The starting design is a nanobody modeled against a NifU N-terminal domain-containing protein of the NIF iron-sulfur cluster assembly system, from Chloroflexota.

Target sequence: MDQNNIDDIYRDRIILDHCRNPRNTSPIEYFDLKGDAVNPFCGDEIHFQIVLKGENSIERIQFSGEGCAINMASGSLLSEAVTGLTLKEAGQLAIRFVESMRKPIGEKVEGSFIGELSALISVRNFPVRVKCALLAWSALEDAISERK

Starting nanobody: EVQLVESGGGLVQPGGSLRLSCAASGFTFSAGQMSWVRQAPGKGLEWVATINSTIHLTYYVDSVKGRFTISRDNAKKSLYLQMNSLRAEDTAVYYCARHAKFRRSRGGQGRIEHRGQGTLVTVSS

Predicted starting complex, target first:
Amino acid sequence: MDQNNIDDIYRDRIILDHCRNPRNTSPIEYFDLKGDAVNPFCGDEIHFQIVLKGENSIERIQFSGEGCAINMASGSLLSEAVTGLTLKEAGQLAIRFVESMRKPIGEKVEGSFIGELSALISVRNFPVRVKCALLAWSALEDAISERK
Amino acid sequence: EVQLVESGGGLVQPGGSLRLSCAASGFTFSAGQMSWVRQAPGKGLEWVATINSTIHLTYYVDSVKGRFTISRDNAKKSLYLQMNSLRAEDTAVYYCARHAKFRRSRGGQGRIEHRGQGTLVTVSS
Repeated sequence: MDQNNIDDIYRDRIILDHCRNPRNTSPIEYFDLKGDAVNPFCGDEIHFQIVLKGENSIERIQFSGEGCAINMASGSLLSEAVTGLTLKEAGQLAIRFVESMRKPIGEKVEGSFIGELSALISVRNFPVRVKCALLAWSALEDAISERK
Repeated sequence: EVQLVESGGGLVQPGGSLRLSCAASGFTFSAGQMSWVRQAPGKGLEWVATINSTIHLTYYVDSVKGRFTISRDNAKKSLYLQMNSLRAEDTAVYYCARHAKFRRSRGGQGRIEHRGQGTLVTVSS
């Protein structure tokens, strides 16, 4: 038994929780921004609808998606992480997350500054699953780009 | 208005290479997914490759993996397809395509919203 299994179990439990109980899925009637991304190879999808407070802050985000557990957990975790942020802050978070996911496996990642998203960092151990964790971020970039 | 203009097609021998280009205008090119799709003579459209904007996620149909490379230059608003080791079955009209933004969580209609006029690639001896 690895002495660090508690941290791995915690990260696994966060992923499982968000896959089984995705956050921010309640329908919304009106939204200011919409973002979408698909993996055309396997059919995974992520869709966001965003309600802004004023011009620049994410008041509410609706998440929906289809695909593997990592895809669904990533969309759910992302939706929680960006709620309350400005669009600029959300974009900066996306840059940091993507950079962290692309670091070589042996290179240290500052997971705690990303909050619960750090549970997804271990996906780097499974390169074929990295695309699952990143698809939601493409959908977020799509939504933010419409604001110009 | 959205415009996509493909170029770079032509006649090439099996084993040869071509680089297709797509000039885009009328939308925010730097975000969103872009794709190449193709239509062989007498066949339906086949998805070939997709690239996301800034995170370098690329996807390929199995028949072109290892031979084709999709890329984009957001500053030039251009999408590219490098095609190497071409085969006769790659003969088709190739289209640059933009993905639709309103797609529901279920698959199906609306994933490809706009495409250009296409550029013909003929692979023949």

Residues are numbered sequentially along each chain, not by an antibody scheme. The binder's CDR2 lies against target helices bearing Arg102, Lys131 and Ser138, while its framework Trp47 covers target loop residues Pro40 and Phe41. CDR1 meets a target strand at Ala37 and Val38, and CDR3 Lys101 pairs with target Asp142 and Glu146. All structures and binding effects here are computed, and none has been tested experimentally.

Substitutions are always in the binder and are made on the parent sequence, the best design so far.

## Variant 1

What do S53E and I55Y do in CDR2?

Result: They are predicted to weaken binding greatly. In the parent, Ile55 rests against target Val98 and Ser138, and Ser53 lies near target Glu141. The variant has no reliable pose, so crowding by tyrosine and repulsion between glutamates are only possibilities.

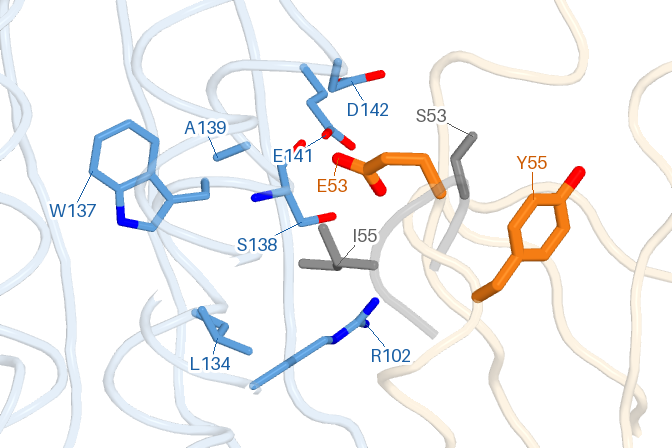
I55Y and S53E are overlaid on the parent pose near target Arg102, Ser138 and Glu141, with old side chains gray, new ones orange and target residues blue. Here and below, any dashes link polar atoms that lie close in one sampled model; the text goes by what most predictions agree on, which may be fewer bonds.

## Variant 2

How do Q33D, F102Y and R106N fare together?

Result: The predicted effect is negative. Gln33 touches target Ala37 and hydrogen-bonds to the Val38 backbone, whereas the shorter Asp33 holds no steady contact. Tyr102 and Asn106 only graze the target, and the binder shifts, taking Trp47 off target Pro40.

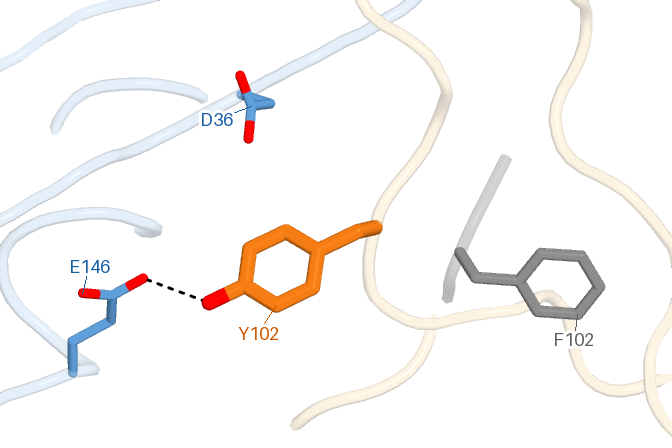
F102Y appears near target Asp36 and Glu146, with the parent overlaid on the new pose.

## Variant 3

What follows from Q33Y with Y59S?

Result: The variant is far inferior by the score. No dependable pose emerges. It replaces both the hydrogen-bonding Gln33 and the Tyr59 ring that lies against target Asn39 and Lys131, and either loss could matter.

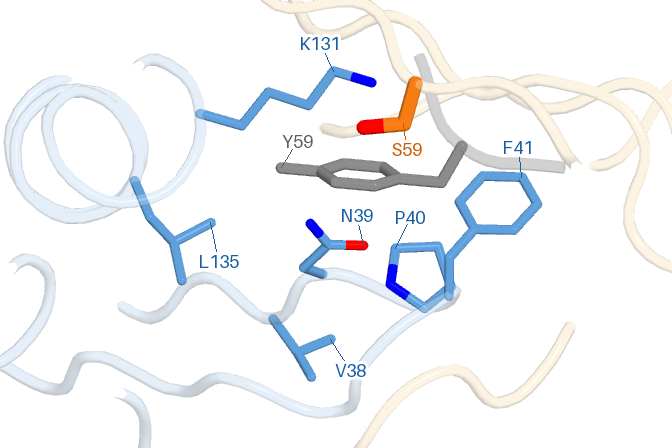
Y59S is shown with target Asn39, Phe41 and Lys131.

## Variant 4

What is the effect of G32I and R111K?

Result: The variant is predicted to bind much more weakly. Its placement is uncertain. Gly32 sits beside target Asp142, while Arg111 has no steady contact, so the bulky isoleucine is the likelier cause.

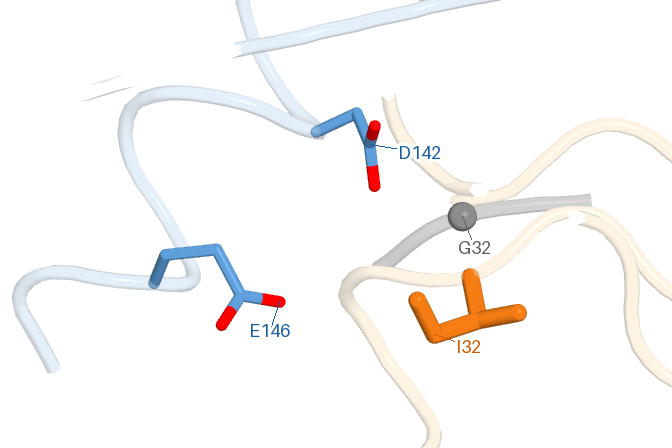
G32I is overlaid on the parent pose beside target Asp142 and Glu146.

## Variant 5

How does CDR2 respond to T54Y, I55M and L57V?

Result: The predicted effect is strongly negative. In the parent, Thr54 hydrogen-bonds to target Glu141, while Ile55 and Leu57 cover target Val98 and Leu134. Reshaping all three may spoil the fit to the helices, but there is no trustworthy pose to confirm this.

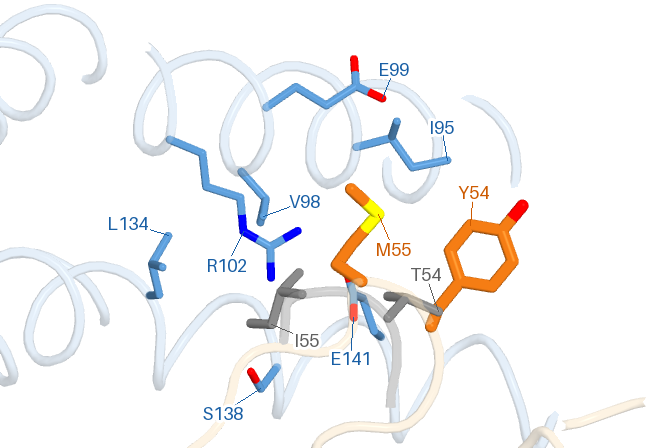
I55M and T54Y are shown among target Val98, Arg102 and Glu141.

## Variant 6

What happens with N52T, T54S and K101R?

Result: Predicted binding is about the same, and the parent stays. Thr52 keeps the hydrogen bond to target Ser138, Ser54 bonds to target Ser145 instead of Glu141, and Arg101 retains the salt bridges to target Asp142 and Glu146. Preserving polarity and charge probably explains the tie.

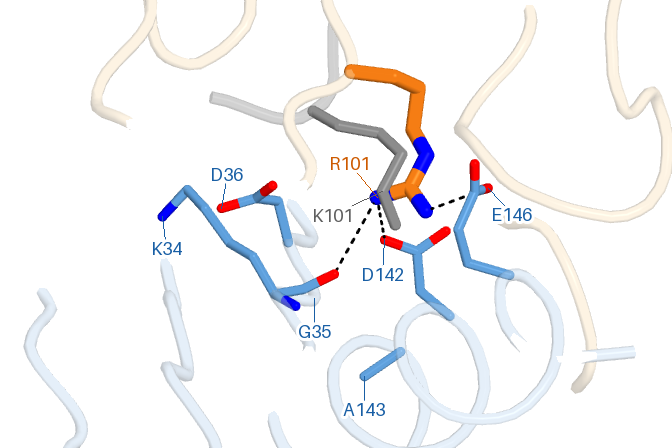
K101R is shown with target Lys34, Asp142 and Glu146.

## Variant 7

What do R103P, R104V and G110P do in CDR3?

Result: They are predicted to strengthen binding, and this becomes the parent sequence. None of the old residues holds a steady contact. Now Pro110 rests on target Val38 and Pro40, Val104 meets target Gln49, and Pro103 brushes target Lys34 and His47. The prolines may also stiffen the loop, though no single substitution can be credited.

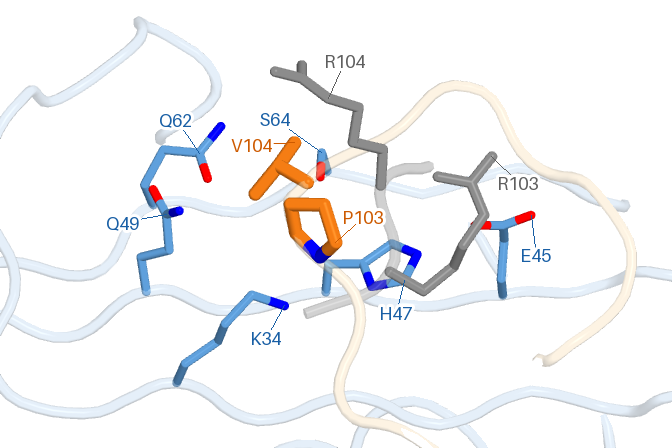
R104V and R103P are shown near target Lys34, His47 and Gln49.

## Variant 8

How do V104Y and G107H compare with this parent?

Result: They are far inferior by the score. Val104 lies against target Gln49, and Gly107 skims target Glu45 and Glu66. Rings may be too large here, although the variant cannot be placed reliably.

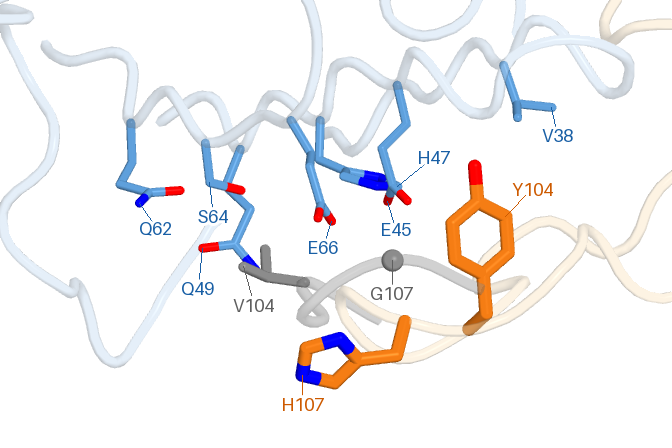
V104Y and G107H are overlaid on the parent pose near target Glu45, Gln49 and Glu66.

## Variant 9

What does H56F do alone?

Result: It is predicted to weaken binding. The His56 backbone hydrogen-bonds to target Arg102, which Phe56 hardly reaches, and binder Leu57 loses contact with target Leu135. Since the lost bond uses the backbone, phenylalanine probably acts indirectly by nudging CDR2.

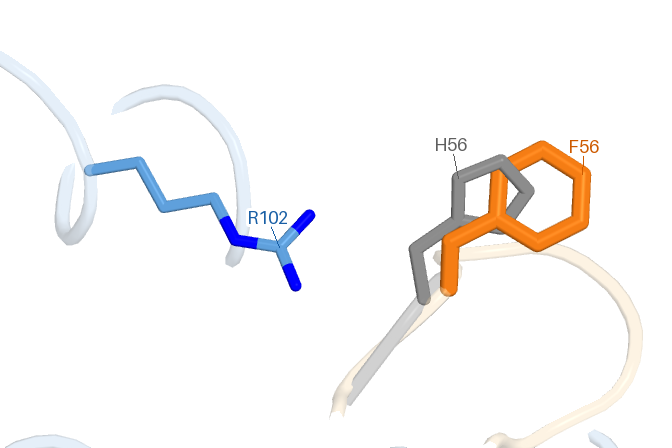
H56F is shown beside target Arg102.

## Variant 10

What is the effect of T50W?

Result: The variant is predicted to bind far more weakly. Either residue touches target Pro40, but with tryptophan, binder Gln33 leaves target Ala37 and Val38, and binder Gly32 loses its backbone hydrogen bond to target Asp142. The large ring seems to pry CDR1 away, outweighing a new bond from Asn52 to target Glu141.

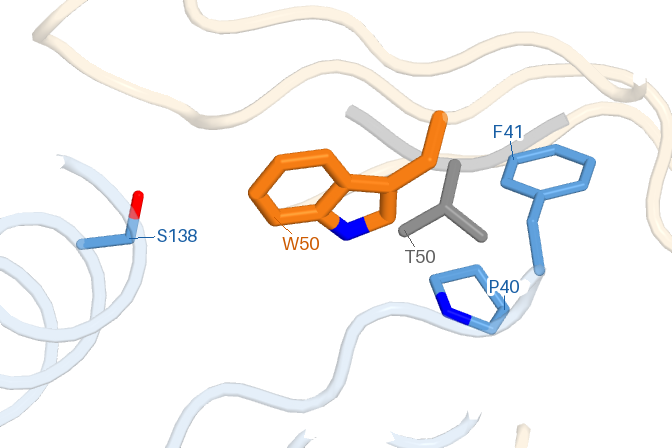
T50W is shown with target Pro40, Phe41 and Ser138.

## Variant 11

How does Q33Y fare by itself?

Result: The predicted effect is strongly negative. Gln33 fits against target Ala37 and Val38 and hydrogen-bonds to the strand's backbone, while tyrosine yields no credible pose. With variant 2, this suggests the site suits a slim amide of glutamine's reach. Q33Y alone could also account for variant 3.

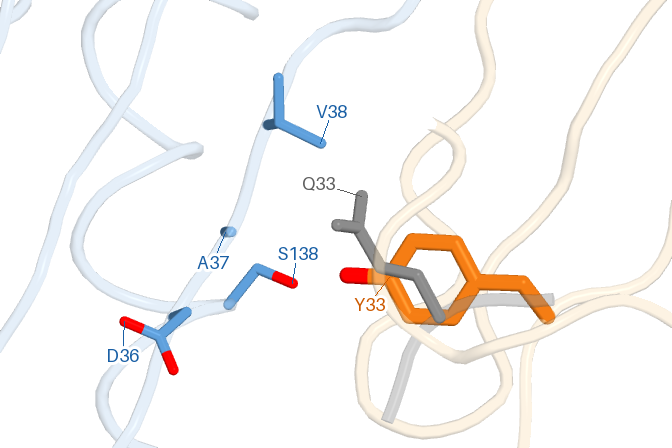
Q33Y is shown near target Asp36, Ala37 and Val38.

## Variant 12

What follows from Y59R and R106H?

Result: They are predicted to weaken binding sharply. Tyr59 nestles among target Asn39, Phe41, Lys131 and Leu135, whereas Arg106 only grazes target Glu45. Trading that ring for a positive charge near a lysine is the likelier problem, but the pose is unresolved.

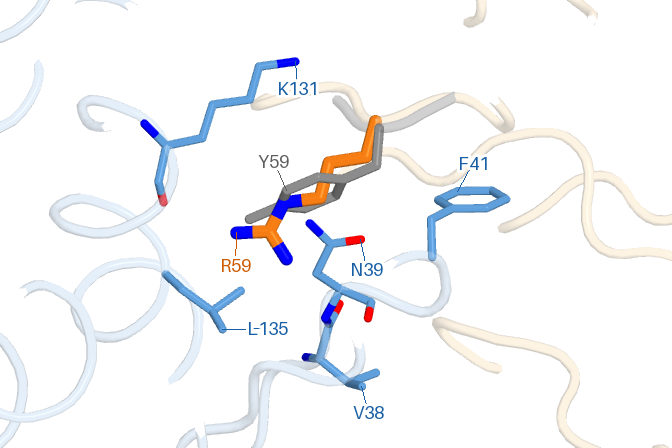
Y59R is overlaid on the parent pose among target Asn39, Phe41, Lys131 and Leu135.

## Variant 13

What happens with T28N and V104R?

Result: The variant is superior by the score and becomes the parent sequence. Thr28 only skims target Lys148, whereas Asn28 hydrogen-bonds to the backbone of target Ser145. The restored Arg104 gives up valine's contact with target Gln49 and brushes His47. The new bond may help, but the two effects cannot be separated.

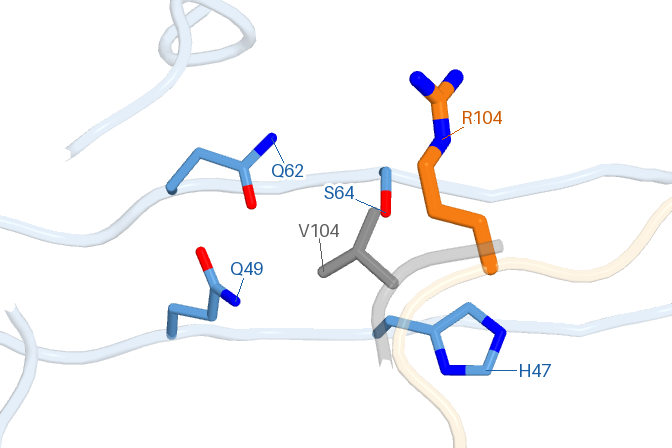
V104R is shown near target His47 and Gln49.

## Variant 14

What does F102G do in CDR3?

Result: The variant is predicted to bind more tightly and becomes the parent sequence. Phe102 scarcely meets target Lys34, whereas the Gly102 backbone hydrogen-bonds to target Asp36. Binder Arg104 also gains a salt bridge and a backbone hydrogen bond with target Glu45. Removing the ring plausibly lets the loop settle against the strands.

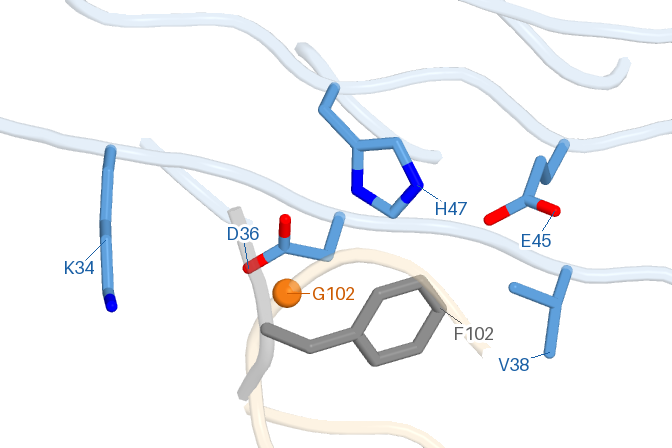
F102G is shown with target Lys34, Asp36 and Glu45.

## Variant 15

How do G32K and H56Y fare?

Result: They are far inferior by the score. Lys32 replaces glycine's backbone bond to target Asp142 with a salt bridge, but binder Ala31 and Gln33 lose their packing against target Glu146 and Ala37. Position 56 stays marginal, so disturbance of CDR1 is the likelier explanation.

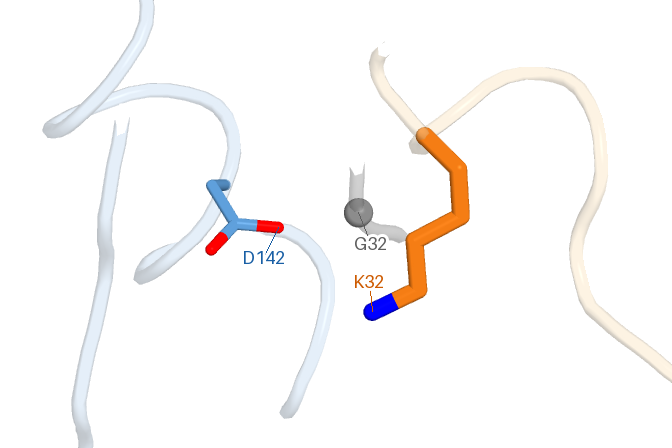
G32K is shown beside target Asp142.

## Variant 16

What is the effect of S30L with K101W?

Result: The variant is predicted to bind much more weakly. Trp101 lies on target Asp36, Ala37 and Val38 but cannot make lysine's salt bridges, and binder Gly102 loses its bond to target Asp36. These losses apparently outweigh a new backbone bond from Leu30 to target Ser145.

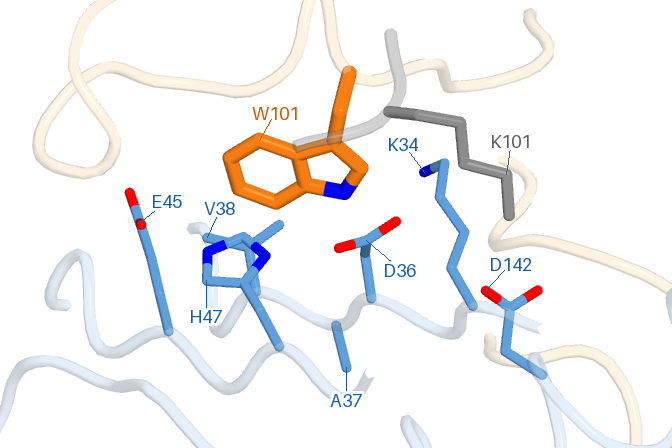
K101W is shown with target Asp36, Ala37, Val38 and Asp142.

## Variant 17

What do G32Y, S53L and P103R do together?

Result: The predicted effect is strongly negative. The binder shifts, and although Leu53 meets target Glu141, Tyr32 loses glycine's bond to target Asp142 and Arg103 loses proline's contact with target His47. Binder Ala31 and Gln33 lose contacts too, again suggesting little room at position 32.

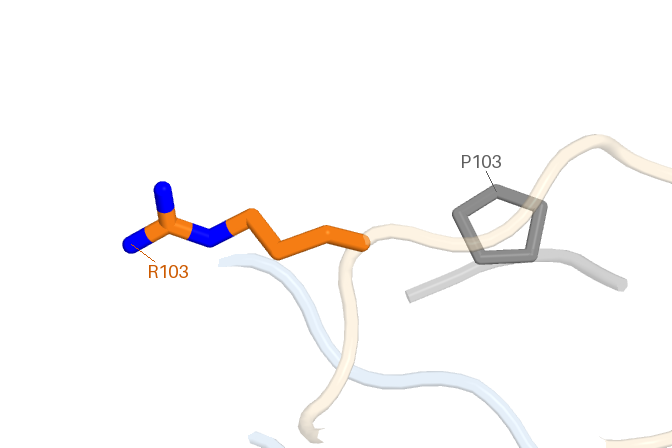
P103R is shown with the parent overlaid on the new pose.

## Variant 18

What follows from N28L, A31R and T58D?

Result: The variant is about level by the score, so the parent stays. Arg31 adds salt bridges to target Asp142 and Glu146, Asp58 pairs with target Lys131, and Leu28 remains peripheral. However, binder Lys101 loses its bridge to target Glu146, so competition for the same acids may offset the gains.

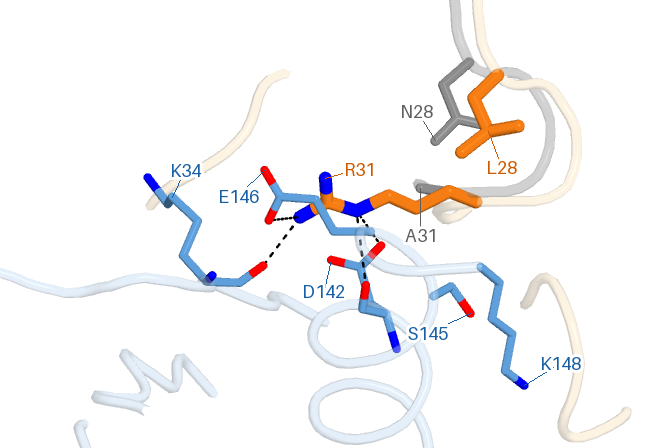
A31R and N28L are shown near target Asp142, Ser145 and Glu146.

## The best design and what the target favors

Variant 14 is the best overall and is predicted to bind far more tightly than the start. It carries T28N, F102G, R103P and G110P, with position 104 back at arginine.

Final sequence: EVQLVESGGGLVQPGGSLRLSCAASGFNFSAGQMSWVRQAPGKGLEWVATINSTIHLTYYVDSVKGRFTISRDNAKKSLYLQMNSLRAEDTAVYYCARHAKGPRSRGGQPRIEHRGQGTLVTVSS

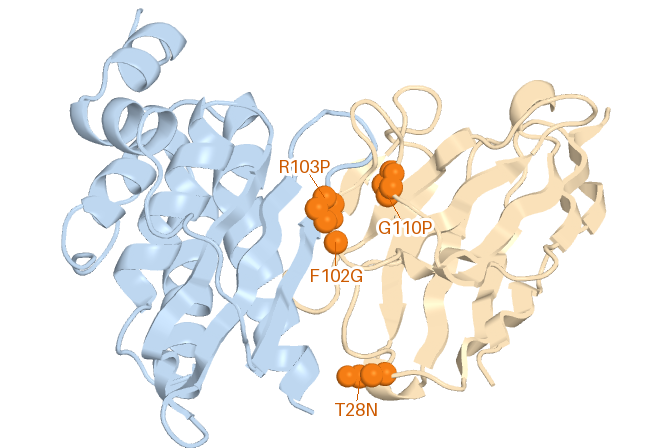
The final complex shows the target in pale blue and the binder in pale orange, with side chains that differ from the start as orange spheres.

The predictions favor a binder that covers the target's Val38 to Phe41 stretch with aromatic Trp47 and Tyr59 and compact Thr50, Val61 and Pro110. Along the helices, they favor aliphatic Ile55 and Leu57 against target Val98 and Leu134, a small hydrogen-bonding residue at 52 for target Ser138, and lysine or arginine at 101 for target Asp142 and Glu146.

Backbone contacts also appear to matter. Binder Gln33 bonds to the backbone of target Val38, while binder glycines 32 and 102 offer their own backbones to target Asp142 and Asp36. In this CDR3, Pro103 rests on target His47, and Arg104 pairs with target Glu45 and bonds to the neighboring loop's backbone.

The predictions disfavor tyrosine at binder position 33, tryptophan at 50, and phenylalanine at 56 or 102. Less certainly, since these changes come with others, they disfavor bulk at 32, loss of the ring at 59 and loss of the charge at 101. Added salt bridges bring no predicted gain in the variants where existing contacts are displaced.